# Heavy and light mutations in an antibody Fv against the LexA repressor

The target is the LexA repressor from Pseudomonadota, possibly a single domain of it.

Target sequence: MTPRQEQVLAFVRRFKAENQMPPTRMEIAAHFGFRSPNAAEEHLRALAKKGHVFLKPNCARGIYVTGD

Starting antibody Fv, with residues numbered sequentially along each chain: VH: QVKLVESGGGVVQPGRSLRLSCEASGFPLSKRVMHWVRQAPGKGLEWVAVISRNGNTKYYADSVKGRFTISRDNSKNTVFMQMDSLRAEDTAVYYCHRPLPLFSDDGAYWGQGTLVTVSS VL: DIQMTQSPSTLSASVGDRVTITCRASQFIGNDLAWYQQKPGKAPKLLIYKASNLFSGVPSRFSGSGSETHFTLTISSLQPDDVATYYCQEYLTLEITFGQGTKVEIK

Co-folded model of the target and the binder:
Amino acid sequence: MTPRQEQVLAFVRRFKAENQMPPTRMEIAAHFGFRSPNAAEEHLRALAKKGHVFLKPNCARGIYVTGD
Amino acid sequence: QVKLVESGGGVVQPGRSLRLSCEASGFPLSKRVMHWVRQAPGKGLEWVAVISRNGNTKYYADSVKGRFTISRDNSKNTVFMQMDSLRAEDTAVYYCHRPLPLFSDDGAYWGQGTLVTVSS
Amino acid sequence: DIQMTQSPSTLSASVGDRVTITCRASQFIGNDLAWYQQKPGKAPKLLIYKASNLFSGVPSRFSGSGSETHFTLTISSLQPDDVATYYCQEYLTLEITFGQGTKVEIK
Repeated sequence: MTPRQEQVLAFVRRFKAENQMPPTRMEIAAHFGFRSPNAAEEHLRALAKKGHVFLKPNCARGIYVTGD
Repeated sequence: QVKLVESGGGVVQPGRSLRLSCEASGFPLSKRVMHWVRQAPGKGLEWVAVISRNGNTKYYADSVKGRFTISRDNSKNTVFMQMDSLRAEDTAVYYCHRPLPLFSDDGAYWGQGTLVTVSS
Repeated sequence: DIQMTQSPSTLSASVGDRVTITCRASQFIGNDLAWYQQKPGKAPKLLIYKASNLFSGVPSRFSGSGSETHFTLTISSLQPDDVATYYCQEYLTLEITFGQGTKVEIK
């Protein structure tokens, strides 16, 4: 994982612990100062390709951390 | 007005068990992630465990994994830590800690701590 | 695992001096960094959150700066009440990590 991918994964885990639901792409982008939710989606797809998350299609909060 | 009060510390022999409690007031405990953090005499702060709002997610420091269990009863505004197979290196003041939230200026809070001494 | 390294371990200064404490993270933590003050026999108290935000009720002589991996706590004019041990803490991860602490003393 790149340092930014590690940070995104850590944020997803922390957000879930605090809110009992995963963040949206917009919430990830806002936290990291990304220009758009598409940048958050790119990081999430990289994490999914590496097996760190499962992304449920057509679900704004459909981010499931592997091993949880 | 946020208050955290730990209890259950004491002097015990190695290999024995203790159960710590942390009573919360001034906020709904059910809305907060909670931690235990310990401090050995004359030493720094060491994170021990974390529990999610609903209690379904728990993580532990490697030094206590398999021996300590964090839990919560939100109806009683209480966090617990069951400490089994205690060792001399577990001697510390144990703090209940409400962490900084992601999205507010609400702050971080600590109890006064409860002392656990593990010695023969 | 994120390692938080504070320096110095002990700092001795005169009343009125500018005091600077540094904290380094072993990986990028953004601005998810807090500073605590702890006096002997007491629980830690929050001073700074999000690297640079002064917590309510904390004297304005305290300030925080930095981001990513390098952070600084500054006391602009040291007072006797500031004799304490100071800790940085990352809170990017649920497995939160503290620095080793910096003891501040008056000469």

Every structure and every verdict on binding below was computed from predicted models of the complex, and none of it was measured at the bench.

## Step 1: light L94M

The first mutation swapped leucine for methionine at light 94, in CDR-L3. In the starting design, which was the first baseline, light L94 lay against R13, R14 and A17 of the target.

If you make light L94M in this binder, predicted binding to the target goes down, and by a lot. The baseline stayed as it was. The model gave no placement of M94 that it trusted, so there were no new contacts to read. Both side chains are hydrophobic, so loss of greasy character can't be the explanation. My inference is that the longer, more flexible methionine didn't suit a spot that leucine filled well.

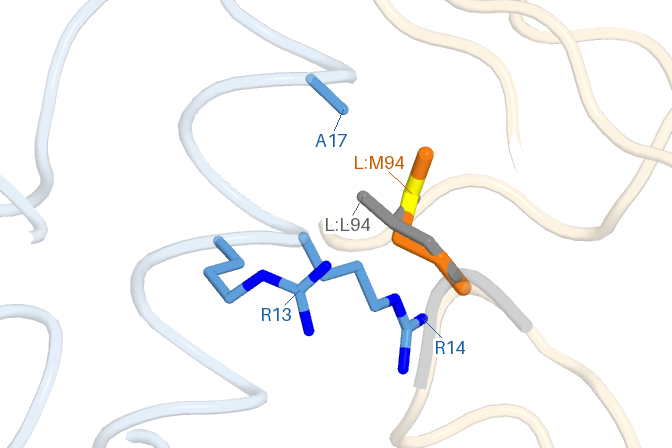
Close-up of light L94M with target residues R13, R14 and A17; the old side chain is gray, the new one orange and the target's residues blue. These views use one predicted model apiece and draw its polar contacts as dashes; some don't hold up in repeat predictions, and the text doesn't count them.

## Step 2: light F28W

This mutation exchanged one aromatic residue for a larger one at light 28, in CDR-L1. Light F28 had made a hydrogen bond to the target's Q7 through its backbone.

The light F28W variant's predicted grip on the target was about as tight as before, so F28 stayed in the baseline. W28 rested against the target's Q7 and F32, but the backbone hydrogen bond to Q7 was no longer listed, and light L92 lost its contact with the target's A10. The likely reading is that the extra aromatic surface was offset by those losses.

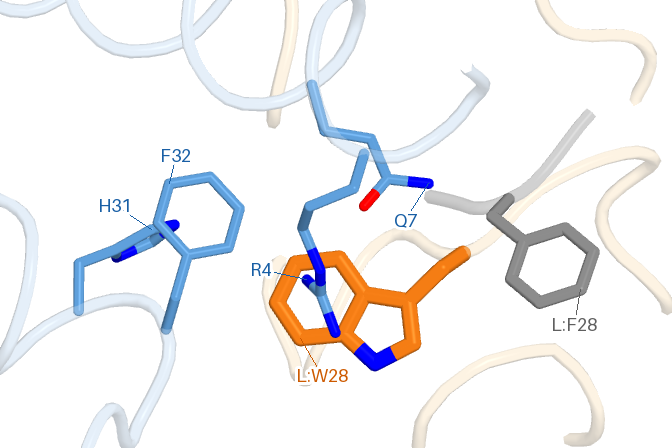
Close-up of light F28W with target residues R4, Q7, H31 and F32.

## Step 3: heavy P99D, heavy P101L and light D32L

Three mutations went in together. Heavy P99 and P101 are both in CDR-H3; P99 had no steady contact with the target, and P101 only grazed E18. Light D32, in CDR-L1, had formed a salt bridge with the target's R14.

One would expect the triple variant, compared with the baseline, to bind the target more tightly, by a plain margin. All three mutations were carried forward. In the new model heavy D99 held the salt bridge with R14, heavy L101 sat against E18, and light L32 sat against H31. Some heavy CDR-H2 contacts disappeared: S52 with A17, the backbone-to-backbone hydrogen bond between R53 and A17, and N54 with Q20.

The negative charge facing R14 had in effect moved from the light chain to the heavy chain, which plausibly freed light 32 for a hydrophobic contact. This step alone can't say which of the three mattered most.

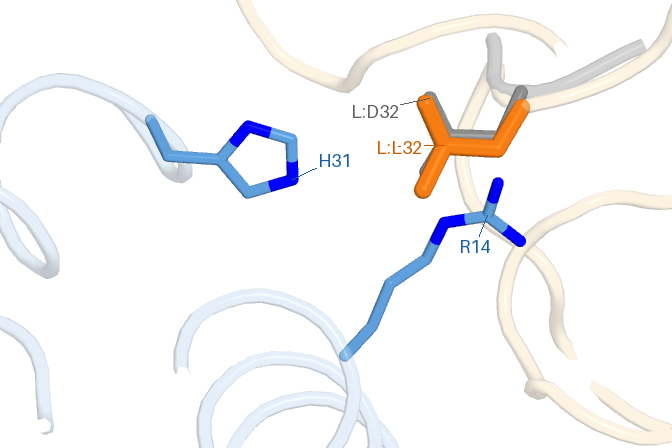
Close-up of light D32L with target residues R14 and H31.

## Step 4: heavy V33H, heavy D99W and heavy L102K

The next variant changed three heavy residues at once. V33, in CDR-H1, touched the target's A17 and E18. D99 held the salt bridge with R14. L102, in CDR-H3, was in contact with F11, R14, F15 and E18, and its backbone also hydrogen-bonded to E18.

Computed heavy V33H, D99W and L102K vs. the baseline: strongly negative for predicted binding. None of the three was kept. The variant had no reliable pose, so what the new side chains would touch is unknown. One reasonable inference is that a charged lysine at 102 is a poor match for the two phenylalanines there, but the blame can't be divided among the three mutations.

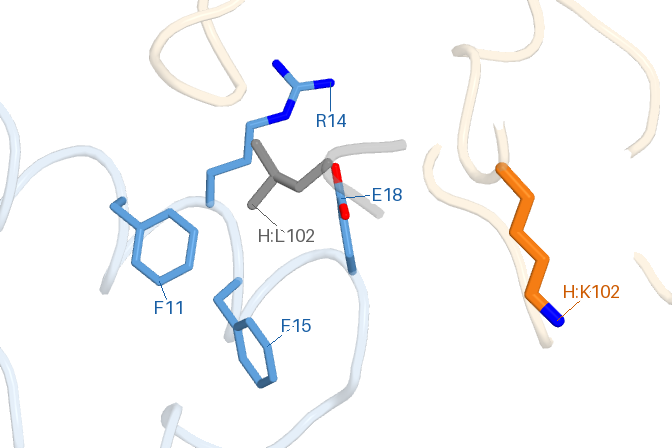
Close-up of heavy L102K, with the variant laid onto the earlier design's pose, and target residues F11, R14, F15 and E18.

## Step 5: heavy V33N, heavy Y59W and light L94F

This was another triple. Heavy V33 still touched A17 and E18 of the target, heavy Y59 in CDR-H2 made a hydrogen bond to R13, and light L94 now lay against R14 and A17.

For this combination, the model expects binding to fall, again by a large amount, and the baseline didn't change. No dependable interface came out of the prediction. Asparagine at heavy 33 would put a polar group where a small hydrophobic one had met A17, which may have hurt. With three changes made together, that remains a guess.

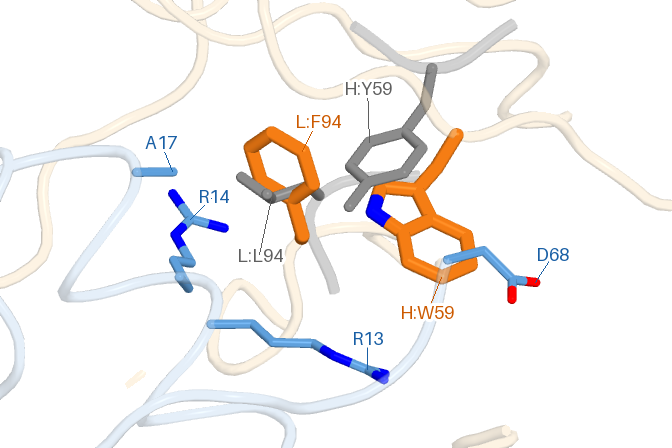
Close-up of light L94F and heavy Y59W with target residues R13, R14, A17 and D68.

## Step 6: heavy D99Y

Here only heavy 99 changed, from aspartate to tyrosine. D99 was the residue in a salt bridge with the target's R14.

Heavy D99Y likely makes the binder, relative to the baseline, a looser binder, by a plain but not drastic margin in the prediction. D99 stayed. Y99 did find partners: it hydrogen-bonded to R14 and E18 and sat against both. Meanwhile heavy L102 lost its contacts with F15 and E18, along with its backbone hydrogen bond to E18, while heavy N54 regained contact with Q20. The probable reason is charge, since tyrosine is neutral and can't replace the salt bridge to an arginine.

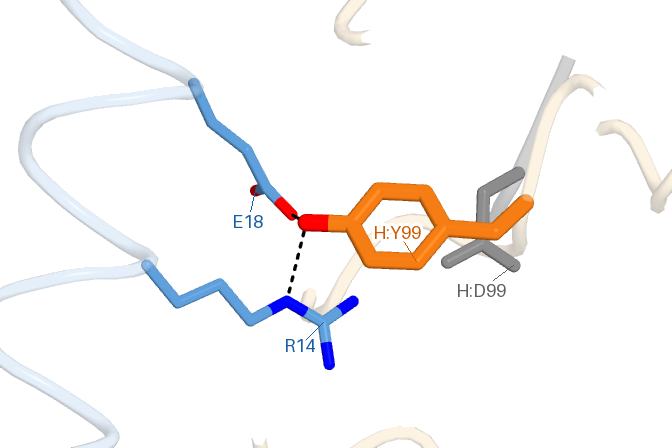
Close-up of heavy D99Y with target residues R14 and E18.

## Step 7: heavy L101N

This step replaced leucine with asparagine at heavy 101, in CDR-H3. L101 lay against the target's E18.

If you make heavy L101N in this binder, predicted binding to the target stays about where it was. The baseline kept L101. N101 still sat against E18, heavy N54 picked up Q20, and heavy L102 lost its contact with F15. A polar side chain of moderate size can sit beside a glutamate, so it makes sense that leucine wasn't strictly required.

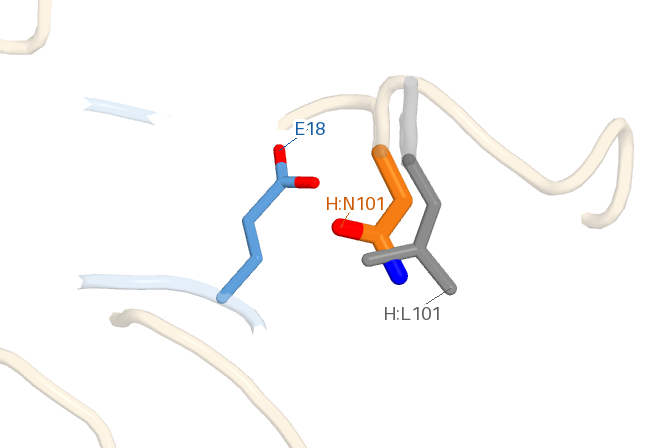
Close-up of heavy L101N with target residue E18.

## Step 8: light L94F

Light L94F had already appeared in step 5 with two other mutations; here it was tried alone. In the baseline, light L94 was in contact with R14 and A17 of the target.

The light L94F variant's predicted grip on the target was much looser than before, and L94 was retained. As in the earlier combination, no trustworthy pose emerged. Because this was a single mutation, the predicted loss belongs to it. Phenylalanine is bulkier than leucine, and the likely inference is that this spot had no room for the added size.

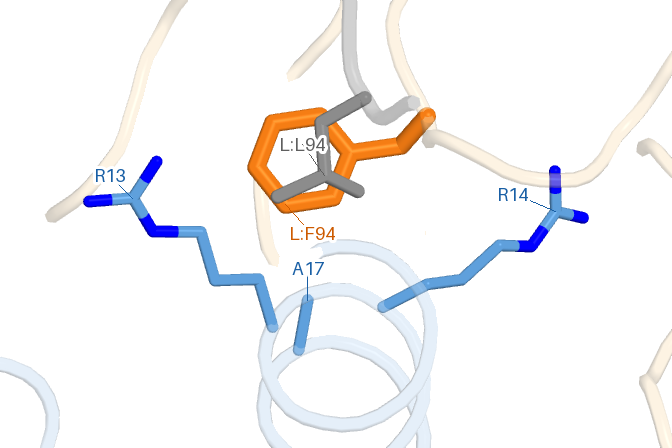
Close-up of light L94F with target residues R13, R14 and A17.

## Step 9: light F28Q

Light 28 came up again, this time going from phenylalanine to glutamine. In the current baseline, F28 lay against the target's P3 and Q7.

One would expect the light F28Q variant, compared with the baseline, to bind the target more tightly, by a plain margin. Q28 was carried forward. The contacts don't explain this: Q28 made only slight contact with P3 and Q7, and heavy V33 lost its contact with E18. A tentative inference is that a polar side chain suits this spot next to Q7 better than an aromatic one.

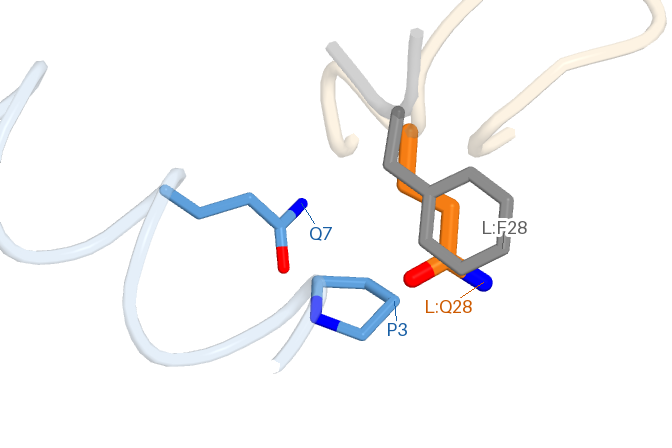
Close-up of light F28Q with target residues P3 and Q7.

## Step 10: heavy R53H, heavy Y59Q and light L32P

Three positions changed together. Heavy R53, in CDR-H2, used its side chain to hydrogen-bond to the backbone of the target's E18 and also lay against Q20. Heavy Y59 made its hydrogen bond to R13, and light L32 touched H31.

Computed heavy R53H, heavy Y59Q and light L32P vs. the baseline: strongly negative for predicted binding. All three original residues stayed. The model couldn't settle on a pose. Histidine is shorter than arginine and may not have reached the E18 backbone, though proline in CDR-L1 or the loss of tyrosine could equally be responsible.

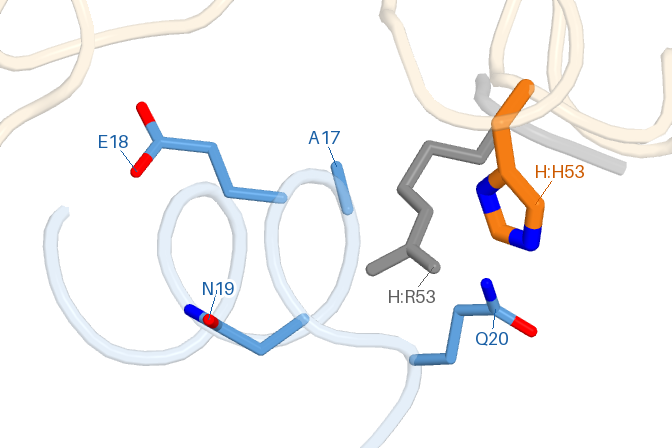
Close-up of heavy R53H with target residues A17, E18, N19 and Q20.

## Step 11: light G30T

This single mutation gave light 30, in CDR-L1, a threonine in place of glycine. G30 had been only marginally in contact with the target's Q7.

For light G30T, the model expects binding to rise, by a plain margin, and T30 joined the baseline. It hydrogen-bonded to the target's H31 and made contact with both H31 and F32. Light L92 also gained contact with F11, while heavy F103 lost contact with H31. The likely reason is simple: glycine has no side chain to offer, whereas threonine brings a small one with both a hydroxyl and a methyl group.

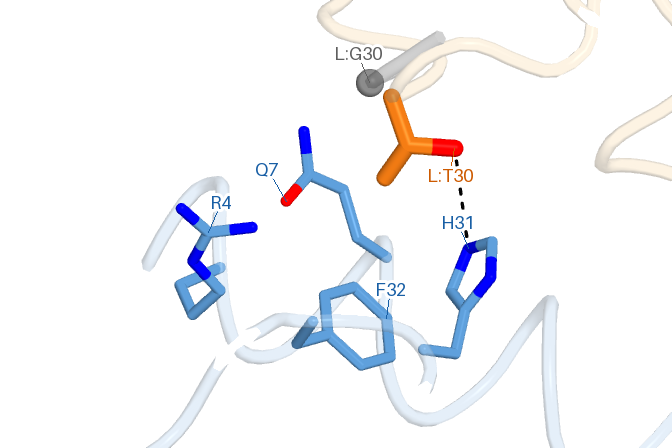
Close-up of light G30T with target residues R4, Q7, H31 and F32.

## Step 12: heavy L101P

Heavy 101 was revisited, with proline replacing the leucine that had come in at step 3. L101 lay against the target's E18.

Heavy L101P likely makes the binder, relative to the baseline, a looser binder, by a plain margin in the prediction. L101 stayed. P101 had little more than a marginal contact with E18. Light L94 gained R13, but light E68, a framework residue, lost its hydrogen bond to Q7. The weaker contact with E18 is the likely cause, and it fits with asparagine having held its place there in step 7.

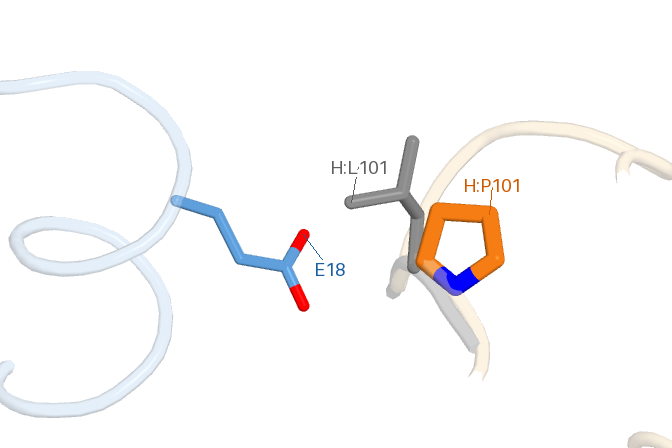
Close-up of heavy L101P with target residue E18.

## Step 13: heavy N54Q

This mutation lengthened the side chain at heavy 54, in CDR-H2, while keeping the same amide group. N54 was only lightly in contact with the target's Q20.

If you make heavy N54Q in this binder, predicted binding to the target stays put, more or less. N54 remained in the baseline. Q54 did lie more fully against Q20, yet that brought no predicted gain. Presumably one more contact between two polar, uncharged side chains was worth little here.

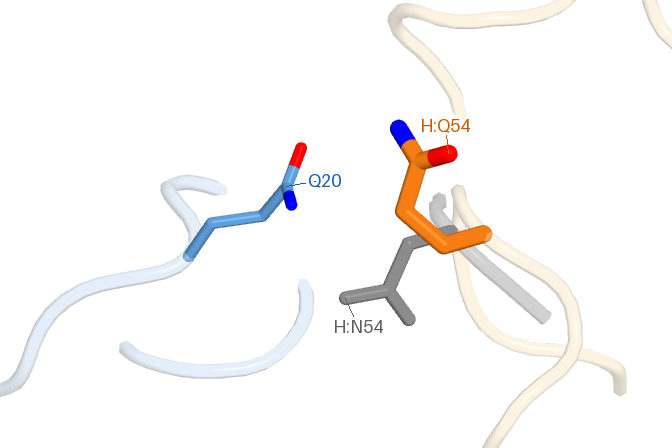
Close-up of heavy N54Q with target residue Q20.

## Step 14: light Q28E

Light 28 went from glutamine to glutamate, which is similar in size but negatively charged. By this point Q28 was hydrogen-bonding to the target's Q7 through both its backbone and its side chain, as well as lying against it.

The light Q28E variant's predicted grip on the target was roughly no tighter or looser than before, and Q28 was kept. E28 held on to the backbone hydrogen bond to Q7 but lost the other contacts. The two side chains are close in size and both polar, which may be why the swap was tolerated.

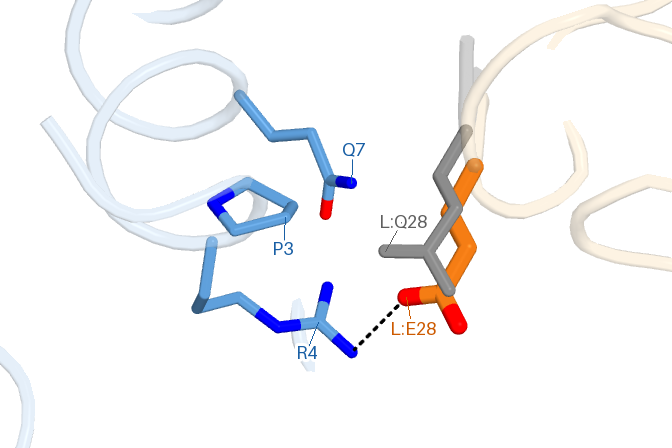
Close-up of light Q28E with target residues P3, R4 and Q7.

## Step 15: heavy N54Y, light Y91Q and light T93Q

This triple spanned both chains. Heavy N54 had its light contact with Q20. In CDR-L3, light Y91 and T93 each made a backbone hydrogen bond to the target's R14, and Y91 also lay against R14.

One would expect this variant, compared with the baseline, to bind the target more weakly, by a plain margin. Nothing was carried forward. Y54 made fuller contact with Q20, while Q91 and Q93 kept the same kinds of contact with R14 as before. Light E68 lost its hydrogen bond to Q7. Replacing the aromatic ring at light 91 may have weakened the packing against R14, but the contacts don't settle it and the three mutations weren't separated.

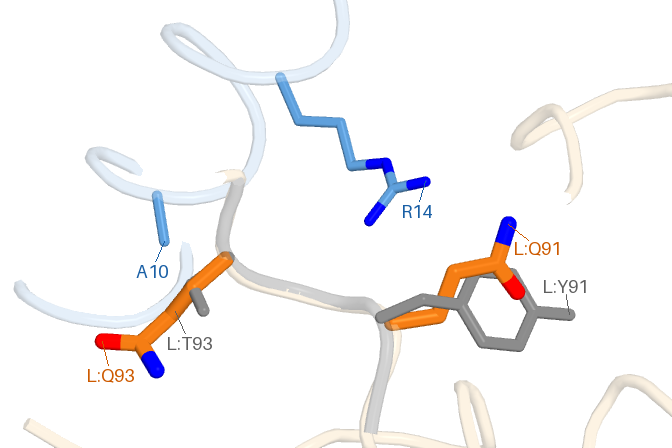
Close-up of light Y91Q and light T93Q with target residues A10 and R14.

## Step 16: heavy Y59L, heavy L102G and light L94T

All three positions had been in direct contact with the target. Heavy Y59 hydrogen-bonded to R13. Heavy L102 touched F11, R14, F15 and E18, with its backbone hydrogen bond to E18. Light L94 lay against R14 and A17.

Computed heavy Y59L, heavy L102G and light L94T vs. the baseline: strongly negative for predicted binding. The baseline was unchanged. The prediction offered no pose worth interpreting. Glycine at heavy 102 would remove the entire hydrophobic side chain facing F11 and F15, a likely contributor, though its share can't be separated from the other two.

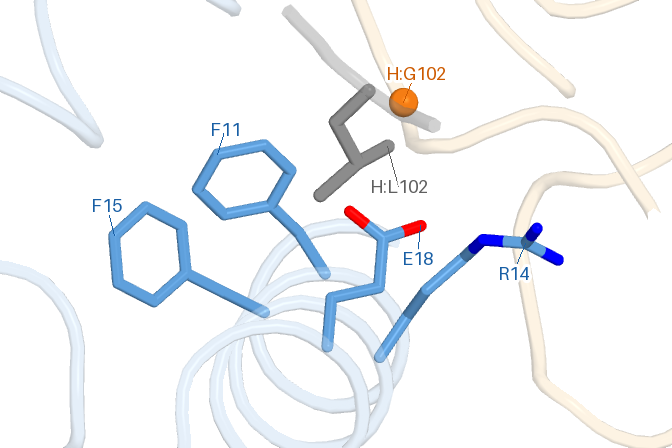
Close-up of heavy L102G, with the variant laid onto the earlier design's pose, and target residues F11, R14, F15 and E18.

## Step 17: heavy L102N, light L92Y and light T93E

Heavy L102 changed again, now with two CDR-L3 neighbors. L102 had the same contacts as in step 16. Light L92 lay against Q7, A10 and F11 of the target, and light T93 made its backbone hydrogen bond to R14.

For this combination, the model expects binding to fall, by a large amount, and all three original residues were kept. Once more there was no believable pose to inspect. Polar asparagine is a weak substitute for leucine beside two phenylalanines, which is a fair inference for part of the loss, but only part.

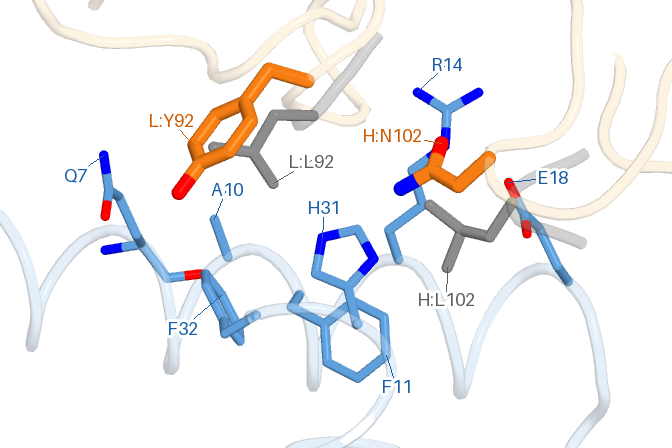
Close-up of heavy L102N and light L92Y with target residues Q7, A10, F11, R14, E18, H31 and F32.

## Step 18: light L92S

This step changed light 92 alone, from leucine to the small, polar serine. L92 had been in contact with the target's Q7, A10 and F11.

Light L92S likely makes the binder, relative to the baseline, neither noticeably tighter nor looser, as far as the prediction can tell. L92 stayed. S92 only skimmed A10, F11 and R14, light Q28 no longer lay against Q7, and light E68 lost its hydrogen bond to Q7. The contacts would have suggested a loss, so they don't explain why the prediction held level.

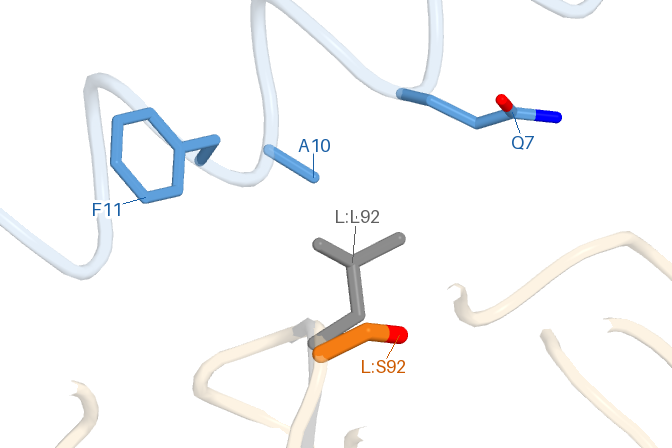
Close-up of light L92S with target residues Q7, A10 and F11.

## The final design

The best design overall was the baseline left after step 11. It carried heavy P99D, heavy P101L, light F28Q, light G30T and light D32L, and it was predicted to bind far better than the starting design. The model was moderately confident in its interface.

Final antibody Fv: VH: QVKLVESGGGVVQPGRSLRLSCEASGFPLSKRVMHWVRQAPGKGLEWVAVISRNGNTKYYADSVKGRFTISRDNSKNTVFMQMDSLRAEDTAVYYCHRDLLLFSDDGAYWGQGTLVTVSS VL: DIQMTQSPSTLSASVGDRVTITCRASQQITNLLAWYQQKPGKAPKLLIYKASNLFSGVPSRFSGSGSETHFTLTISSLQPDDVATYYCQEYLTLEITFGQGTKVEIK

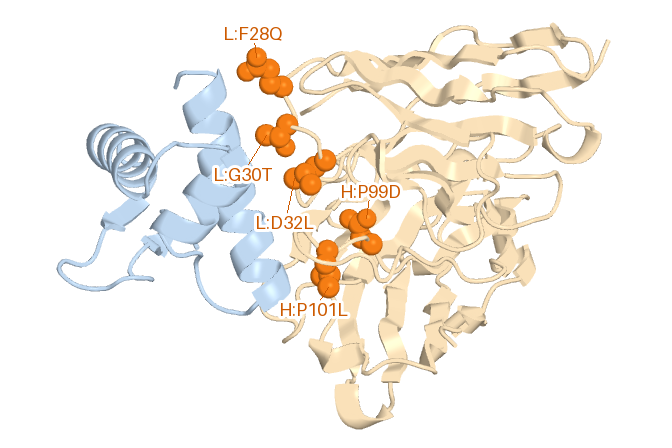
The whole final complex, with the target pale blue, the binder pale orange, and the side chains that differ from the start shown as orange spheres.

## What this target wants from a binder

The predictions favor a leucine at light 94, against the target's R14 and A17. This is the firmest lesson, because methionine and phenylalanine each caused a large predicted loss on their own. Avoid resizing that side chain.

Heavy L102 appears to be the hydrophobic anchor, set against the target's F11 and F15. Lysine, glycine and asparagine there all came with large predicted losses, but always alongside other mutations, so the case is strong rather than proven. Heavy F103 touches the same two phenylalanines and was never changed.

The target's R14 calls for a negative charge, and heavy D99 supplies it. Tyrosine was predicted to be worse even with new hydrogen bonds of its own. Next door at heavy 101, the predictions favor a side chain that can rest on E18: leucine and asparagine did about equally well, while proline did worse.

On the light chain, threonine at 30 is favored for reaching H31 and F32. At 28, the predictions favor glutamine over phenylalanine, with glutamate about equal to glutamine. Leucine at 32 touches H31, but it was only ever tested in company.

Heavy Y59 and R53, which reach R13 and the backbone of E18, are best left alone, as is heavy V33 against A17. Changes at these positions appeared only in combinations with large predicted losses, so their individual weight is unknown. The same caution covers light Y91 and T93 beside R14.

Heavy 54 and light 92 look more forgiving, since glutamine at the first and serine at the second changed little. An extra contact at a position like heavy 54 is no promise of tighter predicted binding.